Our target was a glutathione S-transferase from Actinomycetota: MMQPIFHIATVADWEAAQRSGAYTTSTRGRTLAEEGFIHASRTEQVAPVFERYYRDAGEPLVLLVVDPDRLSAEVRVEPVGADTYPHVYGPIDPAAVVEVHPLDADGRWGQSRDQR

We started from this antibody Fv, numbered sequentially along each chain: VH: DVQLQESGPSLVKPSQTLSLTCSVTGDSIRFKLWSWIRKFPGNRLEYMGYVLWDGSANYNPSLKSRISITRDTSKNQYYLDLNSVTTEDTATYYCANLDYAYWGQGTLVTVSA VL: DIVLTQSPATLSVTPGNSVSLSCRASQSVDKFLHWYQQKSHESPRLLIKFASRRESGIPSRFSGSGSGTDFTLSINSVETEDFGMYFCQQSEQYPHTFGGGTKLEIK

Here is the predicted structure of the unmutated complex.
Amino acid sequence: MMQPIFHIATVADWEAAQRSGAYTTSTRGRTLAEEGFIHASRTEQVAPVFERYYRDAGEPLVLLVVDPDRLSAEVRVEPVGADTYPHVYGPIDPAAVVEVHPLDADGRWGQSRDQR
Amino acid sequence: DVQLQESGPSLVKPSQTLSLTCSVTGDSIRFKLWSWIRKFPGNRLEYMGYVLWDGSANYNPSLKSRISITRDTSKNQYYLDLNSVTTEDTATYYCANLDYAYWGQGTLVTVSA
Amino acid sequence: DIVLTQSPATLSVTPGNSVSLSCRASQSVDKFLHWYQQKSHESPRLLIKFASRRESGIPSRFSGSGSGTDFTLSINSVETEDFGMYFCQQSEQYPHTFGGGTKLEIK
């Protein structure tokens, strides 16, 4: 199994995706159509991505834990600056999201992996 | 209230392997990054490395031939093994998650003949 | 590795006065610079994260500033419980690194 990948989403965008069946927001305020892919993160990249792009979002956020084996879209690990990031080349099907964690004002969470 | 607690020997002989356990309570170690940090006599701090919940790890290059950081998600624990220790490895060892400002209380390990 | 140089090594202060501690990075760490306090026989305590953000529960007399390579921790009206070691730490790249520390002591 591929290692899970992570995506920070607004609650609003995540709820909309659950209704529509497709999540299409890349980085905050940028769409899949505009970027060509959805930005995602490895475990160690979540905190700095939150700090750079999401801390001042002004609305509730969730961390989406994505199983890449459940994605229909291709995942490519691509250079961004001095690092690499997983990029999802297509919509994220909500069924590929295996856990959802609300983030606090510092981008932290403490819930269990499984939501039942 | 997440807590981290180091356990292991307080005295290790030179050339042996230093092995420590970090027990995490109050949260699962899954999907987070877990570190070992040590403080030498004289107050110098060194970041030793981390392990991810899936077992992949990243080590300080100064230690990478001697260090192994592993985890056991079923026990909610992660581990440090430092091989071929010398007296220069005498330090207080901390487990930590820096993103969450979680620190264990630290355990002094003395390397002495 | 990114080297963090803290100055001064020791800073003597009378309680009630204000101080500033310096941390300089060998290359840009952007805002990914954090400040810790460590008292004898205690674990490090995060004071300031991302150069200027106070961790929850930290008194407002602590503040941080800077970006890139040059960072300052300020303590307004030092209290007796503030004496101890102060370390900066960068998280821009692995391995993370710490400064050599500044000892804050009573004058």

Every structure and binding outcome here came from computation, not measurement.

## Trial 1: Three loops

Against the starting design, VH p.Gly26His, VH p.Trp53Met and VL p.Phe32Asp together likely won on binding. Where glycine had made no lasting contact, VH His26 lay against target Ser112, their backbones hydrogen-bonded. Flexible VH Met53 traded tryptophan's contact with target Pro4 for Phe6 and Thr43, while VL Asp32 gave up packing against target Pro48 and Arg52. We couldn't yet divide the credit, and all three changes became part of the current lead.

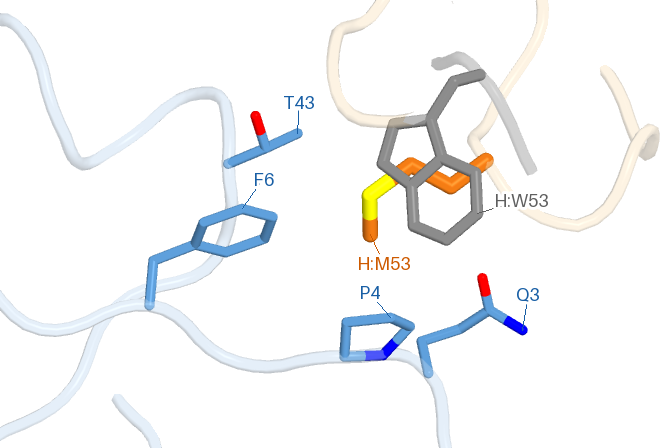
VH p.Trp53Met, with the old side chain gray, the new one orange, and target Gln3, Pro4, Phe6 and Thr43 blue. Each close-up shows one of several predicted models, with close polar atoms joined by dashes; a bond that most other predictions lack is treated as absent in the text.

## Trial 2: VL position 94

VL p.Tyr94Gln amounted to a large downgrade in predicted binding. The tyrosine had only grazed target Glu44, yet with glutamine the antibody could not be placed reliably. So faint a contact didn't explain the loss.

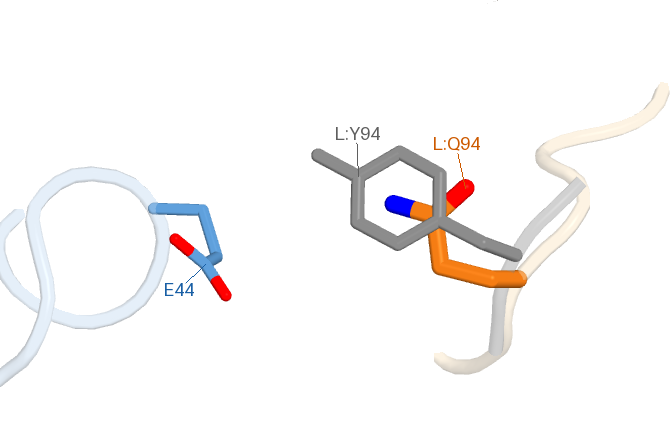
VL p.Tyr94Gln beside target Glu44.

## Trial 3: VH position 28

Per the model, VH p.Ser28Lys probably enhanced recognition of the target, and it joined the current lead. Serine and lysine alike just brushed target Gly110, but nearby VH His26 gained packing against target Arg113. The benefit may therefore have been indirect.

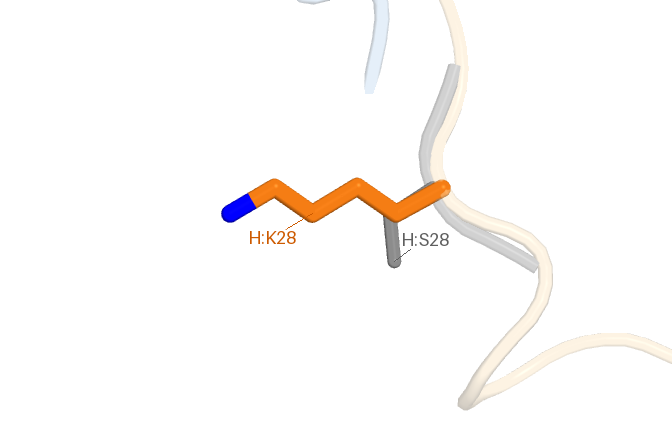
VH p.Ser28Lys, with no target residue close enough to draw.

## Trial 4: Aromatic side chains

Once VH p.Lys32Trp, p.Leu33Phe and p.Tyr100Phe were introduced, the predicted interaction weakened sharply. VH Lys32 and Tyr100 had both hydrogen-bonded to target Trp109, while VH Leu33 had rested against target Thr43 and Glu44. No dependable pose remained, perhaps because of the added bulk or the missing amine and hydroxyl groups.

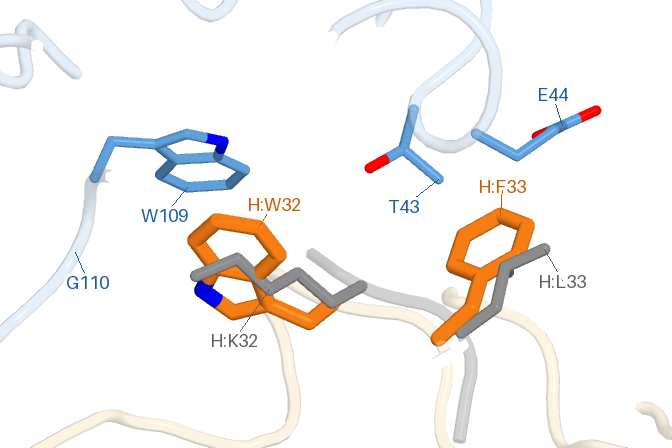
VH p.Lys32Trp and p.Leu33Phe, overlaid on the earlier pose, with target Thr43, Glu44, Trp109 and Gly110.

## Trial 5: VH position 102

With VH p.Tyr102Phe, binding was probably severely compromised. The tyrosine had leaned against target Arg108; phenylalanine held no stable contact, the pose shifted, and VH His26 lost target Arg113. Only a hydroxyl had gone, and the contacts didn't reveal why it mattered so much.

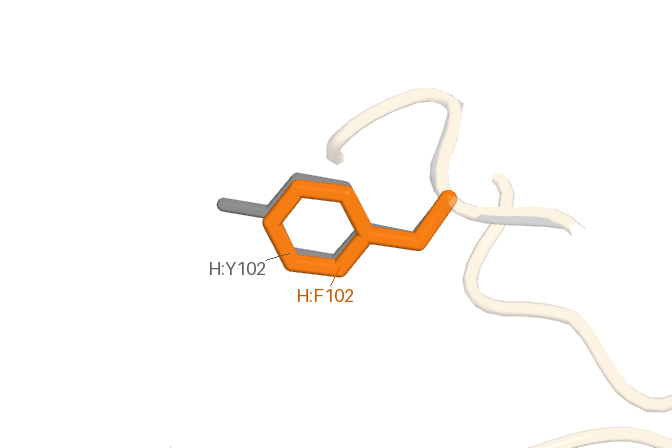
VH p.Tyr102Phe, with the old binder overlaid on the new pose.

## Trial 6: CDR-H1 and VL charges

Against the current lead, VH p.Gly26His's successor p.His26Asn, together with VL p.Lys49Glu and p.Ser56Arg, likely lost heavily on binding. VH His26 had engaged target Ser112 and Arg113, framework residue VL Lys49 had formed a salt bridge with target Glu51, and VL Ser56 had skimmed target Asp106. The variant had no trustworthy pose. Putting an acid opposite target Glu51 was one plausible cause.

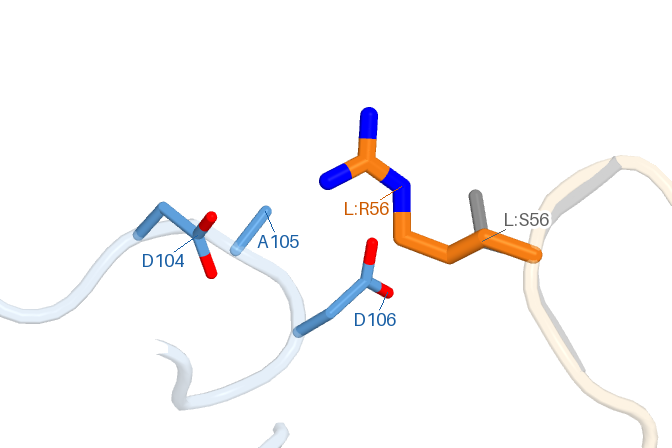
VL p.Ser56Arg, overlaid on the earlier pose, with target Asp104, Ala105 and Asp106.

## Trial 7: Across the VH loops

Think of VH p.Lys32Arg, p.Met53Tyr and p.Tyr100Leu as a major downgrade to predicted binding. VH Lys32 and Tyr100 had held target Trp109, and VH Met53 had nestled against target Phe6 and Thr43. Afterwards, the placement was uncertain. Leucine could not supply tyrosine's side-chain hydrogen bond, though any of the changes might have contributed.

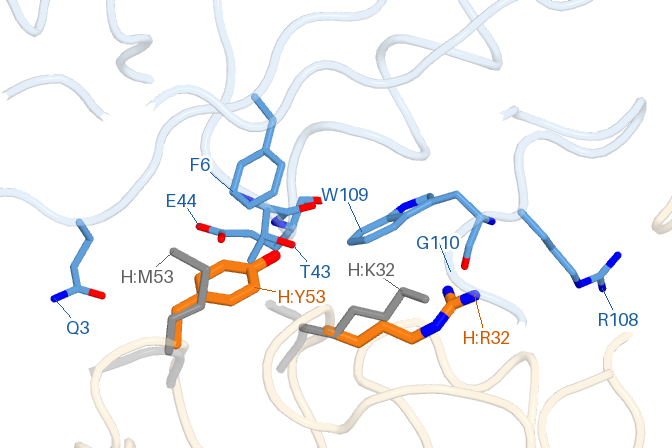
VH p.Met53Tyr and p.Lys32Arg, overlaid on the earlier pose, near target Phe6, Thr43 and Trp109.

## Trial 8: CDR-H1 and CDR-H3

According to the model, VH p.Leu33Phe, p.Asp99Asn and p.Tyr100Leu probably impaired recognition greatly. VH Leu33 and Asp99 had both touched target Glu44, while VH Tyr100 had spanned target Ala47, Arg108 and Trp109. No convincing pose emerged, possibly because contacts with the target's helix and loop were disturbed together.

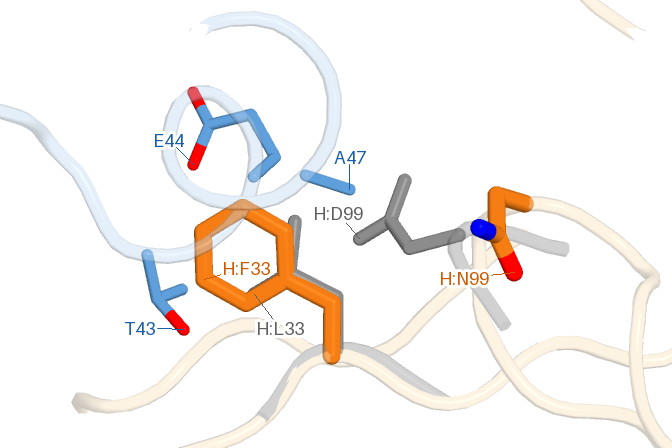
VH p.Leu33Phe and p.Asp99Asn, overlaid on the earlier pose, with target Thr43, Glu44 and Ala47.

## Trial 9: Both chains

Once VH p.Asp27Tyr, VH p.Tyr100His and VL p.Arg53Ser went in, the modelled interaction became far weaker. VH His100 kept none of tyrosine's contacts, and VL Ser53 lacked arginine's salt bridge to target Glu51. The antibody sat differently, with VH position 27 brushing target Val97, Val98 and Val100 instead of the loop around Gly110.

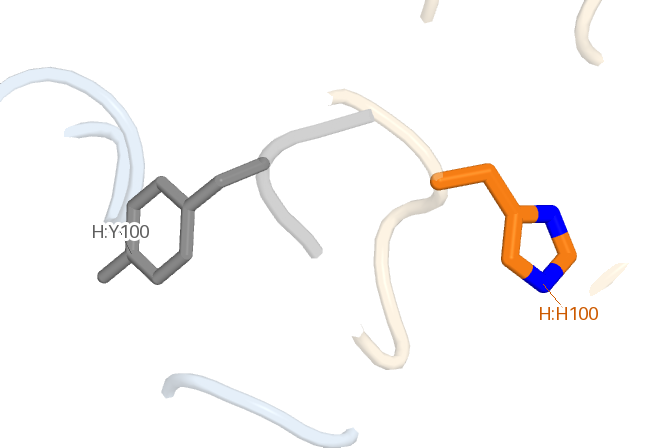
VH p.Tyr100His, with the old binder overlaid on the new pose.

## Trial 10: Size and charge

With VH p.Leu33Phe, VH p.Asp54Ser and VL p.Ser56Arg, binding was probably much poorer. VH Phe33 kept target Glu44 but lost Thr43, VH Ser54 still met target Gln3, and VL Arg56 gained a salt bridge to target Asp106. These modest shifts didn't explain the drop, but notice that a new salt bridge guaranteed nothing.

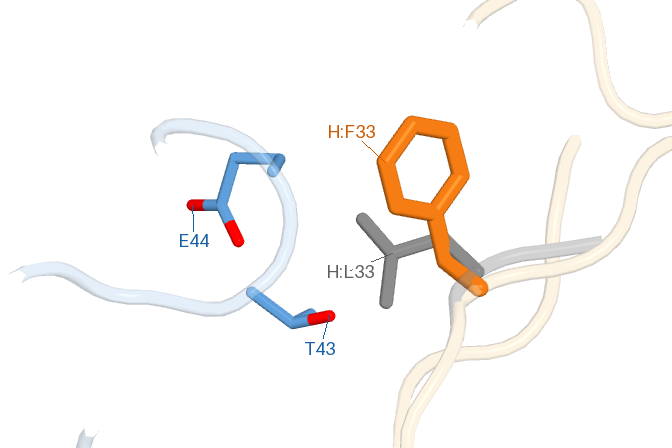
VH p.Leu33Phe beside target Thr43 and Glu44.

## Trial 11: Larger rings

Compared with the current lead, VH p.Asp27Phe, p.Asp99Trp and p.Tyr100Trp likely lost on binding by a wide margin. VH Asp27 had made only glancing contact, but VH Asp99 and Tyr100 had fitted against the target helix at Glu44 and Ala47. Adjacent tryptophans may have crowded that surface, although the pose was too uncertain to tell.

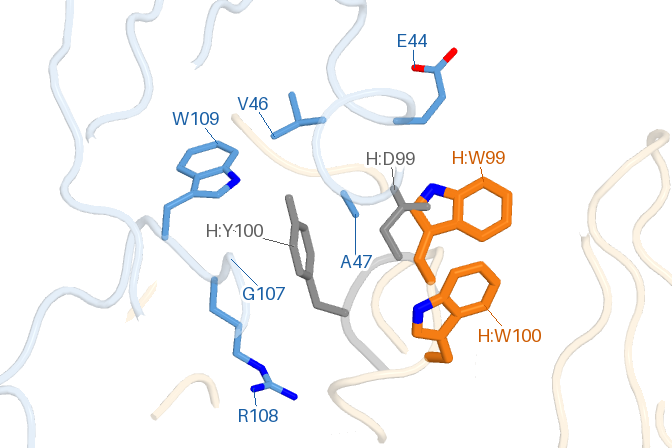
VH p.Asp99Trp and p.Tyr100Trp, overlaid on the earlier pose, near target Glu44, Ala47, Arg108 and Trp109.

## Trial 12: VH position 26

The reversion VH p.His26Gly was a steep downgrade in computed binding. The backbone hydrogen bond to target Ser112 and the packing against Arg113 vanished, and the pose shifted. Why would a backbone bond depend on a side chain? Glycine's flexibility may have loosened the loop. This single change supported a real contribution from histidine in the predictions.

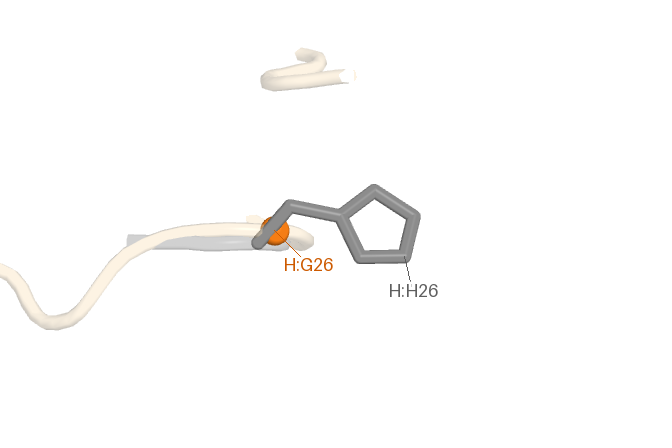
VH p.His26Gly, with the old binder overlaid on the new pose.

## Trial 13: VL position 53

Per the model, VL p.Arg53Thr probably impaired recognition severely. Arginine had lain against target Glu51 and formed a salt bridge with it. Short, neutral threonine found no lasting partner, and the antibody took a different pose, suggesting that this charge pair helped orient it.

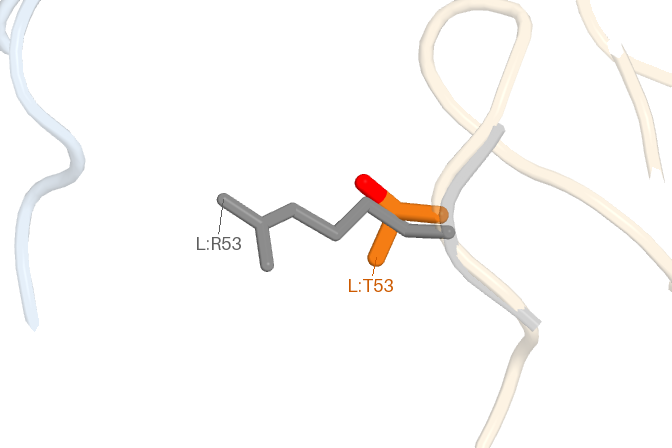
VL p.Arg53Thr, with the old binder overlaid on the new pose.

## Trial 14: Charged replacements

Once VH p.Phe31Asp, VH p.Tyr102Arg and VL p.Glu55Asp were introduced, the predicted interaction weakened drastically. VH Phe31 had covered a largely hydrophobic target patch of Pro4, Phe6, Val65 and Trp109, beside Glu99. VH Tyr102 and VL Glu55 had both engaged target Arg108. No reliable pose survived; an acid on that patch, or arginine facing arginine, could have been responsible.

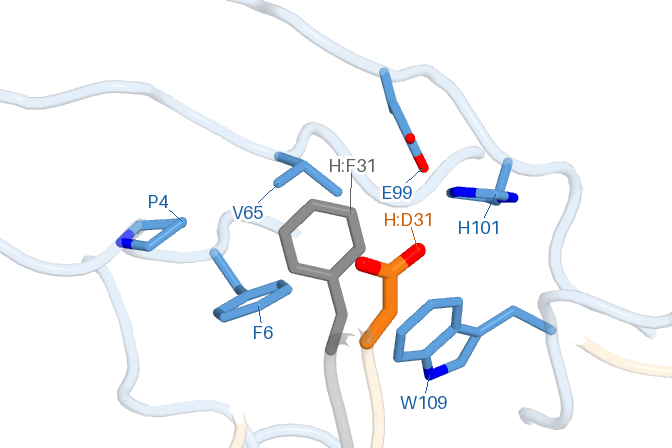
VH p.Phe31Asp, overlaid on the earlier pose, near target Pro4, Phe6, Val65, Glu99 and Trp109.

## Trial 15: Revisited positions

With VH p.Lys32Arg, VH p.Tyr100Ile and VL p.Arg53Glu, binding was probably badly compromised. The changes replaced both hydrogen-bond partners of target Trp109 and reversed the charge facing target Glu51. Either might have explained why the model couldn't settle on a pose.

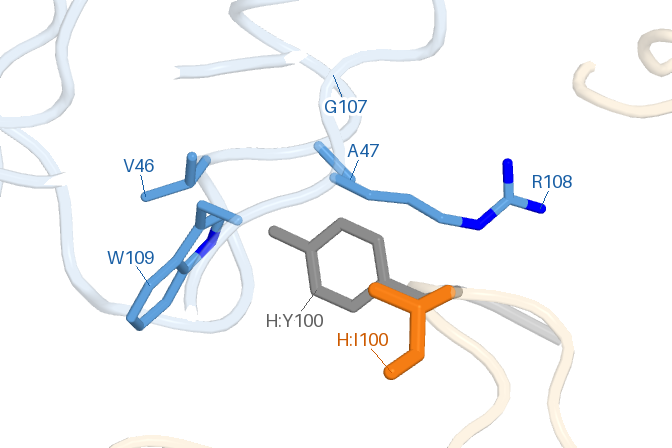
VH p.Tyr100Ile, overlaid on the earlier pose, near target Ala47, Arg108 and Trp109.

## Trial 16: Leucines in and out

Against the current lead, VH p.Phe31Leu, VH p.Leu52Gln and VL p.Tyr94Leu likely won on binding, and all were carried forward. VH Leu31 released target Pro4 and Glu99 but kept Phe6, Val65, Trp109 and the backbone hydrogen bond to Thr43. VH position 52 had no stable contact either way. VL Leu94 gained packing against target Glu44, and VL Asp32 formed a salt bridge with target Arg52. Those gains may have outweighed the packing lost between VH Tyr100 and target Trp109, and between VH Tyr102 and target Arg108. No single change could claim the credit.

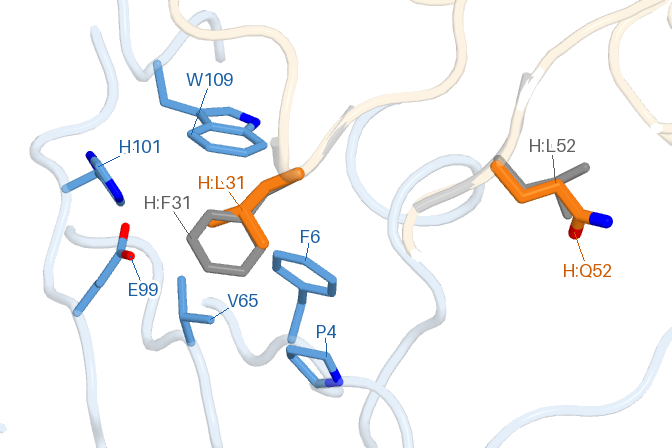
VH p.Phe31Leu and p.Leu52Gln, with target Pro4, Phe6, Val65, Glu99 and Trp109.

## Trial 17: Two phenylalanines and an acid

Think of VH p.Leu31Phe, VH p.Met53Phe and VL p.Glu92Asp as a downgrade to expected binding. Both rings picked up target Met1 and Pro4, but VH Phe31 lost target Trp109, and VH Phe53 lost target Phe6 and Thr43. The salt bridge from VH Arg30 to target Glu99 also disappeared, while VL position 92 stayed marginal. Contact with the target's N-terminus seemed a poor exchange.

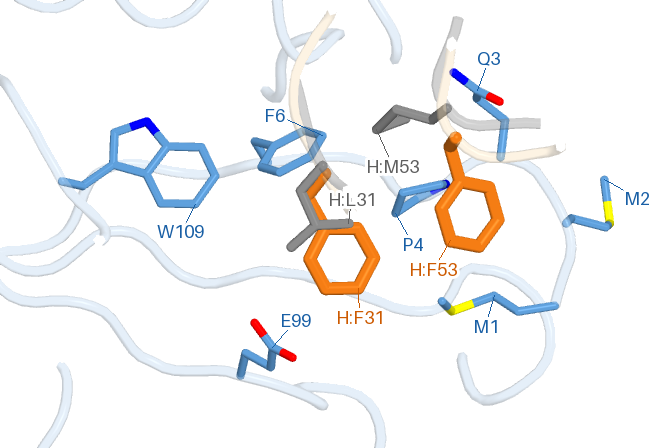
VH p.Leu31Phe and p.Met53Phe, with target Met1, Gln3, Pro4, Phe6 and Trp109.

## What this target wanted

The best design came from trial 16 and was predicted to bind far better than the start. It carried VH p.Gly26His, p.Ser28Lys, p.Phe31Leu, p.Leu52Gln and p.Trp53Met, plus VL p.Phe32Asp and p.Tyr94Leu: VH: DVQLQESGPSLVKPSQTLSLTCSVTHDKIRLKLWSWIRKFPGNRLEYMGYVQMDGSANYNPSLKSRISITRDTSKNQYYLDLNSVTTEDTATYYCANLDYAYWGQGTLVTVSA VL: DIVLTQSPATLSVTPGNSVSLSCRASQSVDKDLHWYQQKSHESPRLLIKFASRRESGIPSRFSGSGSGTDFTLSINSVETEDFGMYFCQQSEQLPHTFGGGTKLEIK

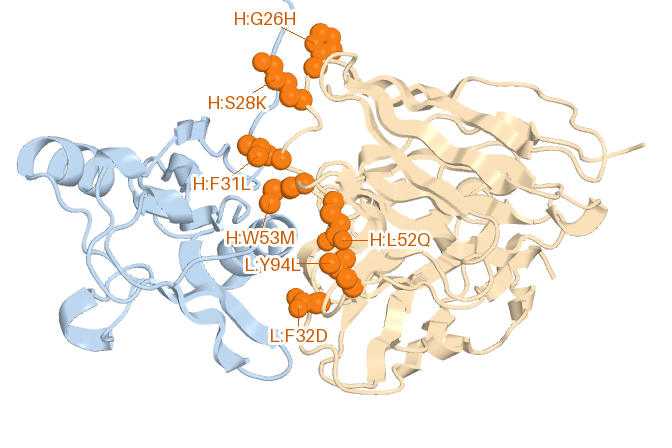
The final complex, with the target pale blue, the binder pale orange and the changed side chains as orange spheres.

So what did the predictions favor? Single changes gave the clearest evidence: histidine at VH 26 beside target Ser112, and a long, positive arginine at VL 53 facing target Glu51. They also favored VH Lys28 and Tyr102, for less obvious reasons.

Grouped changes pointed more tentatively to nonaromatic, hydrophobic side chains: VH Leu31 and Met53 around target Phe6, and VH Leu33 and VL Leu94 against target Glu44. VH Lys32 and Tyr100 supplied hydrogen bonds to target Trp109, while acidic VL Asp32 and Glu55 paired with target Arg52 and Arg108, respectively.

The predictions disfavored glycine at VH 26, glutamine at VL 94 and losing the positive charge at VL 53. They also argued against combinations that put an acid at VH 31, added bulk at VH 32 or 33, or replaced VH Tyr100.